# Designing a minibinder against a DUF306 domain

The starting design is a 93-residue minibinder that lays one strand and one helix against its target, a DUF306 domain-containing protein from Actinomycetes. Every structure and outcome here is computed, and no binding has been measured.

Target sequence: MVAACGGPAEKSGPPPIVVAADISGVDWHLETDRNASFRIDGTGLRGTDSFNRLFGQVSITEGEPTTIDFGALGATRMACPDVTGAQEQMGTALGGSRLVEKPDESALVLVDQSSGERWRFAK

Starting design: GTVRLNANVELIRKTDKNGNPYWLLKTFGTPADGDPDDPEYEIKKYVPEEDLPEALANLDKTVTTIMKMMLDEEPEYAGADVELTFTFRLVPQ

Predicted structure:
Amino acid sequence: MVAACGGPAEKSGPPPIVVAADISGVDWHLETDRNASFRIDGTGLRGTDSFNRLFGQVSITEGEPTTIDFGALGATRMACPDVTGAQEQMGTALGGSRLVEKPDESALVLVDQSSGERWRFAK
Amino acid sequence: GTVRLNANVELIRKTDKNGNPYWLLKTFGTPADGDPDDPEYEIKKYVPEEDLPEALANLDKTVTTIMKMMLDEEPEYAGADVELTFTFRLVPQ
């Protein structure tokens, strides 16, 4: 909890360019099921799709917009019904090349450039 | 130690919304003495059509890296070498 960092930092207009430090080192929880999450440290990704553990390689390219290129995504294969759809969402979201949007400091949105599909995450 | 895995790869050709082809490579990992019908790991990689030869050429490195990440979370296997035996299957559309 950051109790002392208030200020007049309400944004108007487009958000600043997202840099790798805004993405890395944070547990990003799927908005529709917070039991699913990922964390990027360097080129490594670790997380969970709410049941199975996830492991991957990623490359963050800063720009307008910033992108994450997800490499291979590995998962353990314990059988569990995907009640919330989180397993499918995580397996899909964390793949290919994704545009990155941050509506605010506590949110991260991955966007598929070709389809416009979006996956929303929060701290 | 050395952990020996069978890496059964499915090559699945797909088409995006614009009609452009790409590939999904699914690698199913099973210990060498394990049940081939019950793989313990699945690794997925989406590959643009033009990158498929390079992705296949690097597949051993890619799968080894991911498997080592998985194994490093187990104290018994942390730092183990990984040896892979690959099989490949083109999935019909």

The binder's third strand runs alongside the target's backbone, with E40, E42 and K44 hydrogen bonding to target R77, A75 and L73. The binder's helix rests I66, M69 and M70 around target F55, and its E73 forms salt bridges with target R46 and R53. Each variant changes the template, meaning the best design so far. Residues belong to the binder unless marked as the target's.

1. What does K17A/I43V/E73D do to the starting design? The modelled interaction gets stronger. In a loop, A17 reaches target S114 as well as S115, while V43 only grazes the target strand that isoleucine rested on. D73 keeps both salt bridges with a shorter side chain, though M69 stops packing against target R46. Smaller residues may fit more comfortably, but the credit is shared. This variant becomes the template.

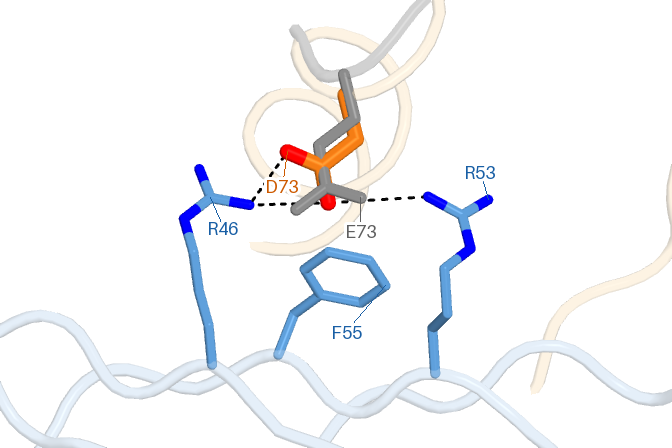
E73D beside target R46, R53 and F55, with the old side chain gray, the new one orange and target residues blue. The close-ups each come from a single predicted structure, whose polar contacts are dashed; a bond that most other predictions lack is treated as absent in the text.

2. How does E42V/M70G fare? It strengthens the modelled interaction and becomes the new template. V42 gives up packing on target R77 but keeps the backbone bond to target A75, and valine generally suits strands. G70 trades methionine's contacts with target F55, G74 and A75 for a backbone hydrogen bond to target R53. Removing that side chain may let the helix settle differently, as D73 now also packs on target R46.

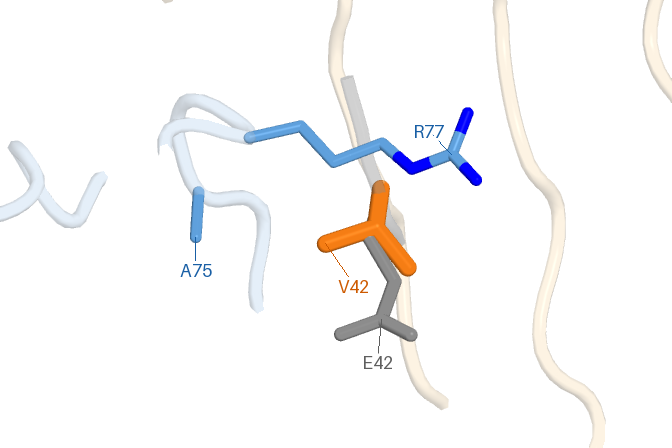
E42V with target A75 and R77.

3. What happens with I66L/M69H in the helix? The modelled interaction gets much weaker. L66 still covers target F55, G56 and A72, but touches L73 instead of Q57. H69 keeps the backbone bond to target R46 while losing methionine's packing on target G56 and Q57. A rigid, polar ring may follow this surface less well than a flexible chain.

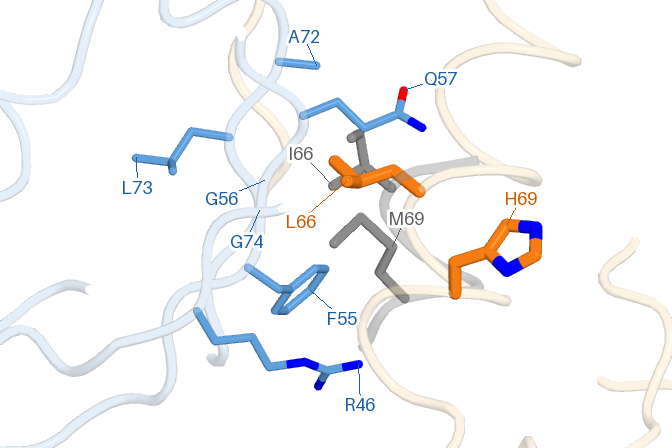
I66L and M69H near target R46, F55, G56 and Q57.

4. And M69V/E74D? Here the modelled interaction weakens. V69 touches target F55 and Q57 but loses target G56 and the backbone bond to target R46. Just past the helix, D74 keeps its charge without the salt bridge to target R53, perhaps for lack of reach. A new hydrogen bond from N20 to target S114 accompanies the loss of D16 and A17 contacts there.

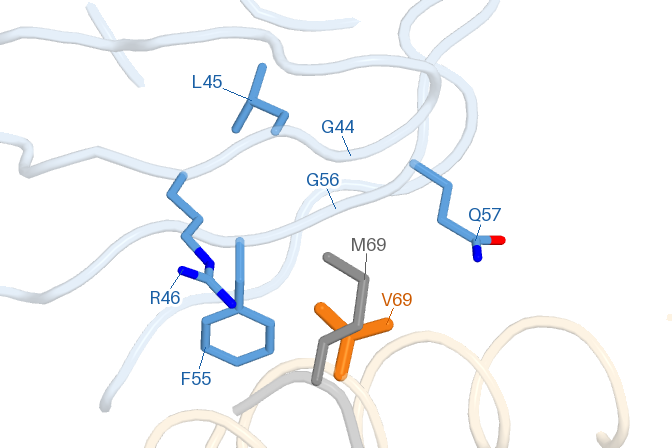
M69V among target R46, F55, G56 and Q57.

5. What comes of V42M/E74W? A much weaker modelled interaction. M42 keeps its backbone bond and adds packing on target R77. Uncharged W74, however, cannot replace the salt bridge to target R53 and finds no lasting contact. G70 also loses its bond to that arginine, so a looser hold on it may contribute.

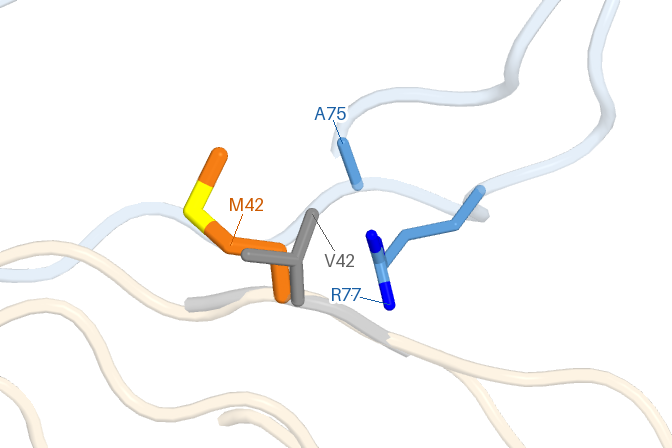
V42M alongside target A75 and R77.

6. Where does E40R/I66T lead? The modelled interaction weakens sharply, and the binder cannot be placed reliably. In the template, E40 bonds through its backbone to target R77, and I66 covers the patch around target F55. Arginine could bring like charges together, while threonine offers less nonpolar surface. Either could matter.

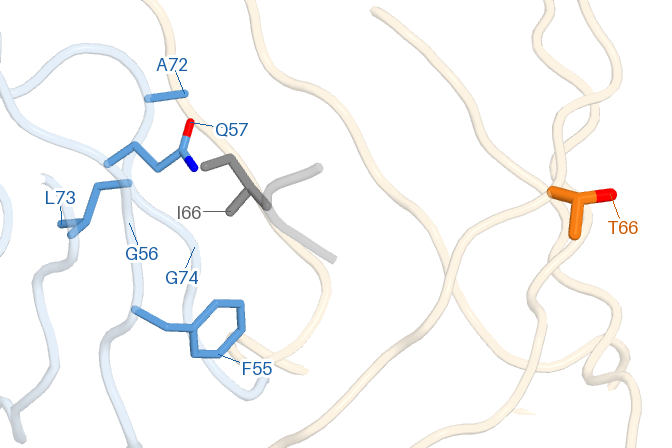
I66T, with the variant laid onto the template's pose, near target F55, G56, Q57 and A72.

7. What about A17K/G70M/D73E, which restores three starting residues? The modelled interaction becomes far weaker. K17 leaves target S114 and S115 and only brushes target E117. M70 regains its old packing but loses the bond to target R53, and E73 bridges only to target R46. Together, these results suggest that at least one of the smaller residues matters.

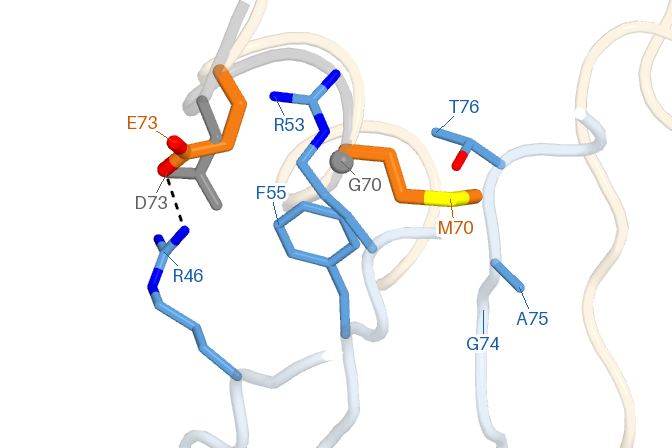
D73E and G70M with target R46, R53, F55 and A75.

8. How does I66M/D73E compare? It leaves the modelled interaction much weaker. M66 swaps target Q57 for L73, as leucine did, and M69 also comes off target Q57. E73 packs on both target arginines but forms a salt bridge only with R53. Aspartate may hold the pair more readily in this template, although glutamate managed it in the starting design.

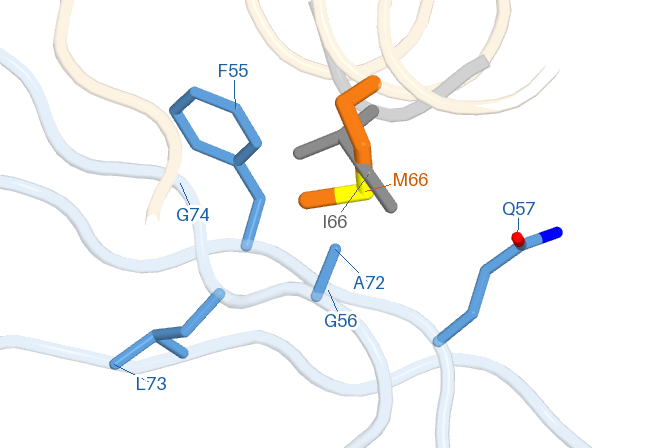
I66M near target F55, G56, Q57, A72 and L73.

9. What is the effect of A17Y/Y41F? The modelled interaction drops steeply, and the binder shifts. Y17 makes no consistent contact where alanine touched target S114 and S115, perhaps because the ring is too bulky. On the pairing strand, F41 lacks tyrosine's hydroxyl and meets target M78 instead of T76. D16, K45 and M69 lose contacts too.

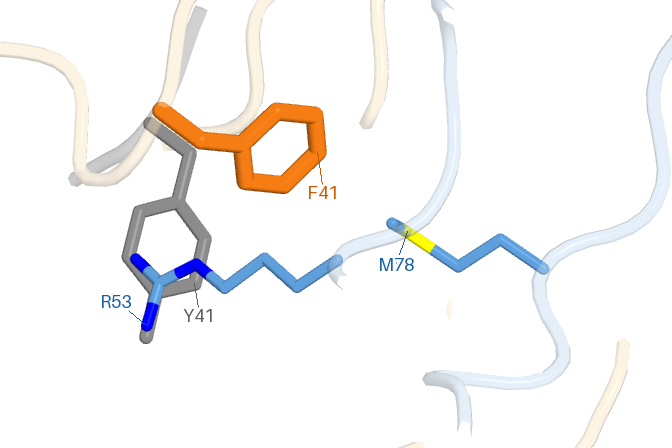
Y41F, with the template laid onto the new pose, near target R53 and M78.

10. How does N20E/K44L/G70M turn out? The modelled interaction gets weaker. Position 20 has no regular target contact before or after. L44 keeps the strand pairing with target L73, but lacks the amino group that presumably made lysine's hydrogen bond to the backbone of target G91. M70 again exchanges the bond to target R53 for packing, while I66 leaves target F55.

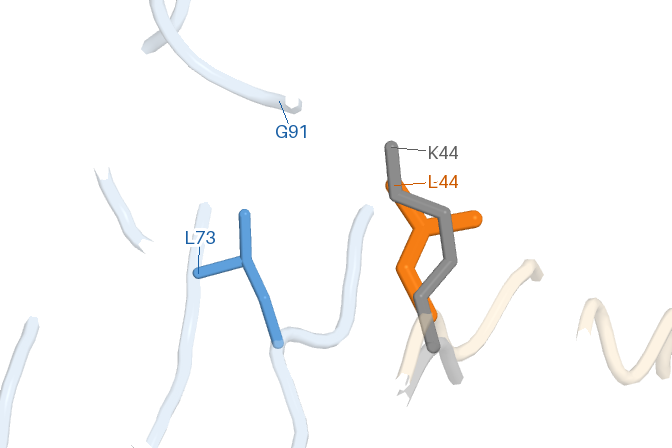
K44L with target L73 and G91.

11. What follows from F28P/E40N/Y46D? The modelled interaction is far weaker, with no dependable placement. In the template, F28 and E40 meet target R77, and Y46 rests on target G95. The changes remove aromatic rings from both ends of the strand contact, and proline may disturb the binder's second strand. Their effects cannot be separated.

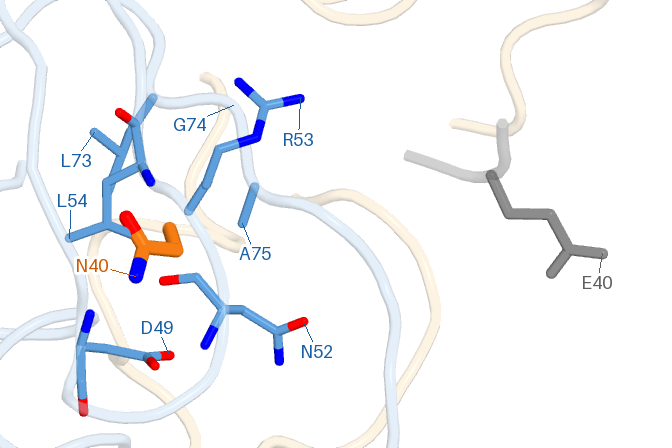
E40N, with the variant laid onto the template's pose, shown with target R53, L73, G74 and A75.

12. And Y46T/D73E? This pair greatly weakens the modelled interaction and leaves the binder's position uncertain. Threonine lacks the broad ring that can lie over target G95, and glutamate lengthens the acid that bridges target R46 and R53. Other variants with D73E can still be placed, which tentatively points to the lost tyrosine.

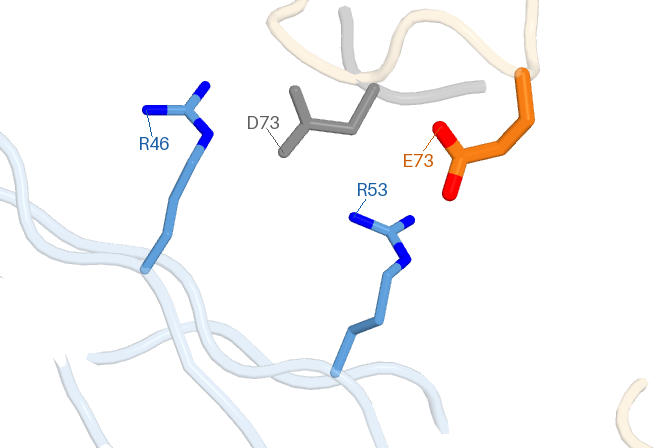
D73E, with the variant laid onto the template's pose, beside target R46 and R53.

13. What does F28Y/G70F bring? A weaker modelled interaction. Y28 packs on target R77 as phenylalanine did. F70 spreads over target F55, G74, A75 and T76, but the backbone bonds from position 70 to target R53 and from M69 to target R46 both vanish. The ring may prop the helix away from the arginines.

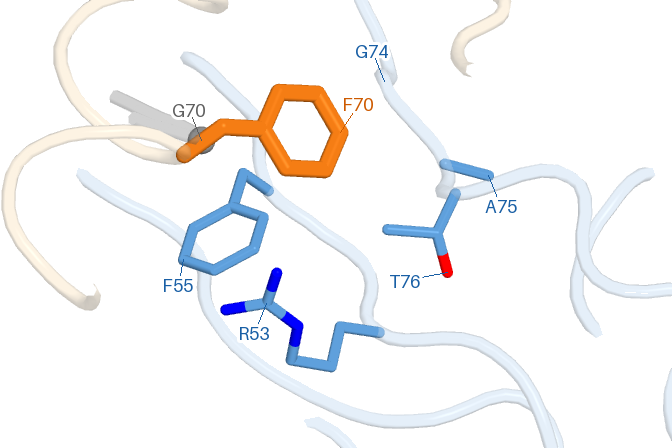
G70F among target R53, F55, G74, A75 and T76.

14. How does F28Y/Y41F/D73W perform? The modelled interaction weakens substantially. Y28 stays on target R77, and F41 keeps target T76 while adding F55. W73 packs on target R46, G47 and R53 and makes a backbone bond to R53, but both salt bridges go, as does G70's bond. Packing seems a poor substitute for charge here.

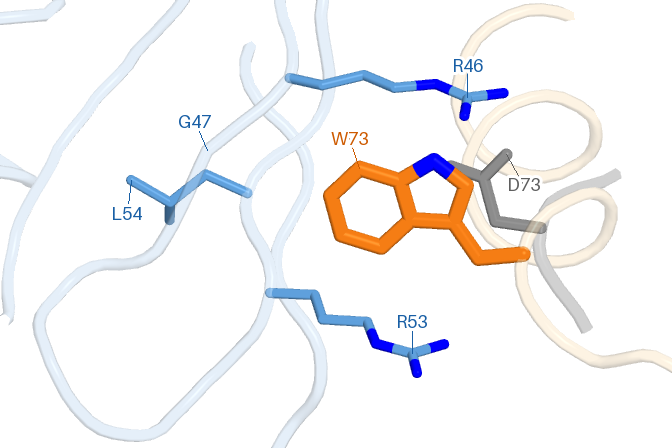
D73W with target R46, G47, R53 and L54.

15. What happens with D16S/V42L/M69S? The modelled interaction is much weaker, and the binder sits in a different way. S16 leaves target S114 to pack on target V19 and hydrogen bond to target D22. L42 loses the pairing with target A75, and S69 keeps none of methionine's contacts. Both strand and helix lose a foothold, though which change prompts the move is unclear.

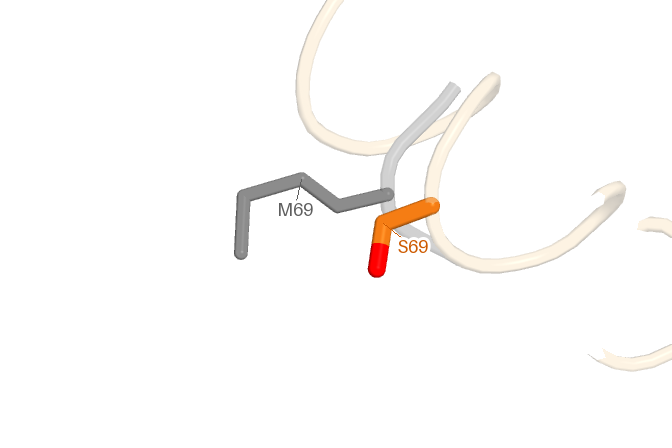
M69S, with the template laid onto the new pose and no target residue close enough to draw.

16. What does K45D/G70M do? It weakens the modelled interaction. On the pairing strand, D45 touches target A72 just as lysine did, despite the reversed charge. M70 once more packs on target F55, G74 and A75 without the bond to target R53. I66 loses target F55 and Q57, and K44 loses target G91, suggesting that the fit changes beyond these two positions.

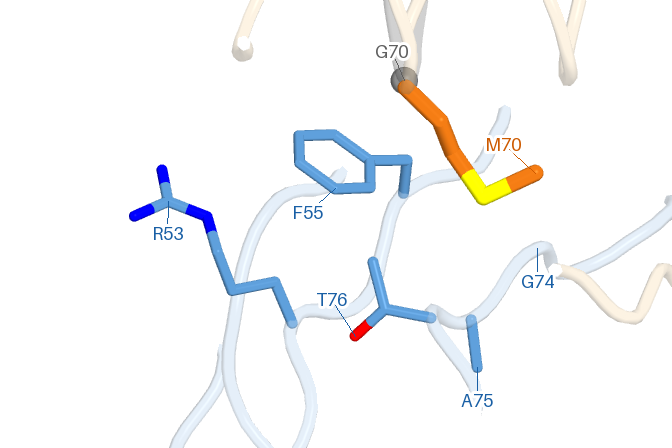
G70M near target R53, F55, G74 and A75.

17. Where does M69L/E74Q leave the design? With a far weaker modelled interaction and no trustworthy binding arrangement. Leucine is branched and shorter than the methionine that lay over target G56 and Q57. Glutamine matches glutamate's size but cannot form its salt bridge to target R53. Shape, charge or both could be responsible.

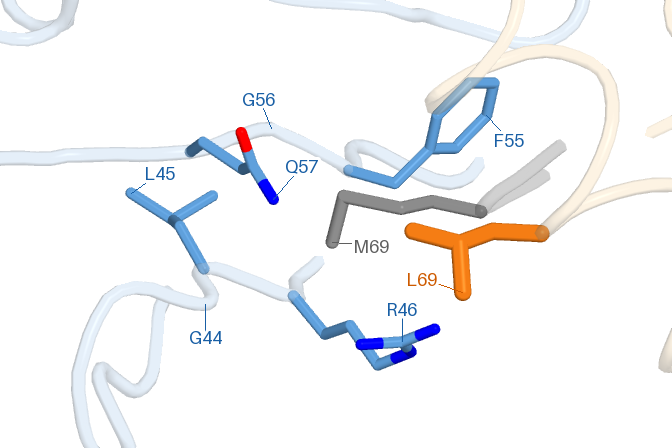
M69L, with the variant laid onto the template's pose, near target R46, F55, G56 and Q57.

18. How about E40K/Y46R? The modelled interaction becomes a great deal weaker. K40 preserves the backbone bond to target R77. The binder's new R46 gives up tyrosine's packing on target G95 and sits close to target R98, where like charges probably repel. Nearby, K44 loses its bond to target G91.

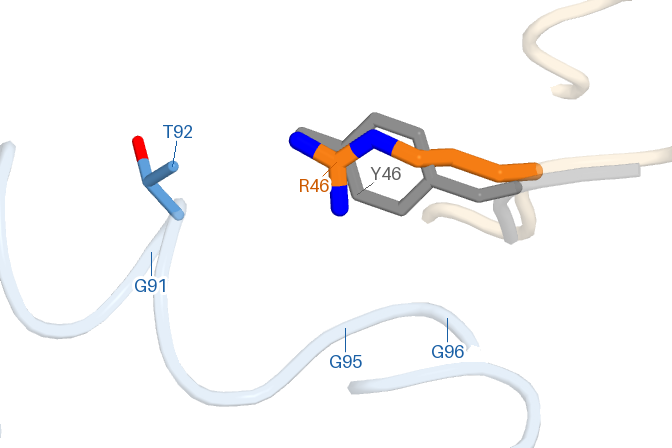
Y46R with target G91, T92, G95 and G96.

19. What results from A17R/T30S/V43Y? The modelled interaction gets much weaker. R17 touches target S114 and hydrogen bonds to the backbone of target Q113, but loses target S115. Position 30 has no lasting contact either way. Y43 moves from target G74 to A72, which K45 no longer touches. The two larger side chains may crowd the fit.

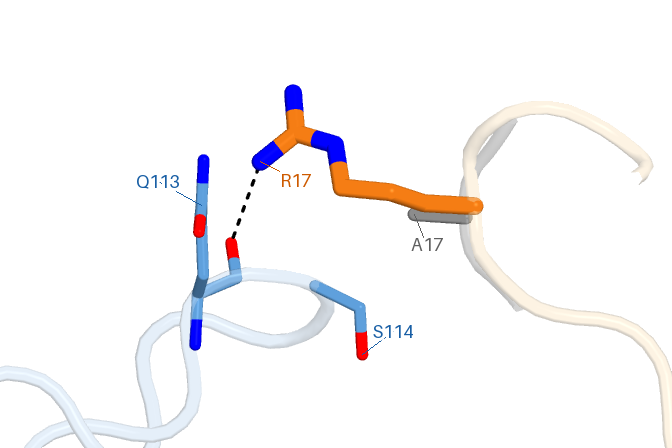
A17R, with the template laid onto the new pose, beside target Q113 and S114.

The best design is variant 2, which carries K17A/E42V/I43V/M70G/E73D. Its modelled interaction is far stronger than the starting design's, and its interface is predicted with confidence.

Final design: GTVRLNANVELIRKTDANGNPYWLLKTFGTPADGDPDDPEYVVKKYVPEEDLPEALANLDKTVTTIMKMGLDDEPEYAGADVELTFTFRLVPQ

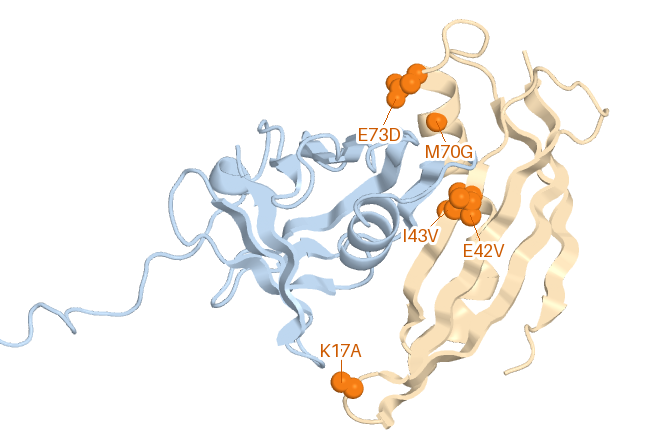
The final complex, with the target pale blue, the binder pale orange and side chains that differ from the start as orange spheres.

So what does this target want from a binder? Every variant combines changes, so preferences at single positions remain inferences. The predictions favor a strand paired with target L73, A75 and R77 through the backbones of K44, V42 and E40, with compact valines at 42 and 43. Around that pairing, they favor aromatic F28, Y41 and Y46 against target R77, T76 and G95, a lysine at 44 to reach target G91, and a small A17 beside target S114 and S115.

On the helix, the predictions favor nonpolar I66 and M69 over the target's F55, G56 and Q57 patch, and no side chain at 70, whose backbone bonds to target R53. The target's arginines are best met by acids: a short D73 for both R46 and R53, and a longer E74 for R53.

The predictions argue against bulk at 17 and 70, losing either acid, replacing Y46, or putting positive charge near target R98. Even similar nonpolar residues at 66 and 69 appear only in variants with a weaker modelled interaction.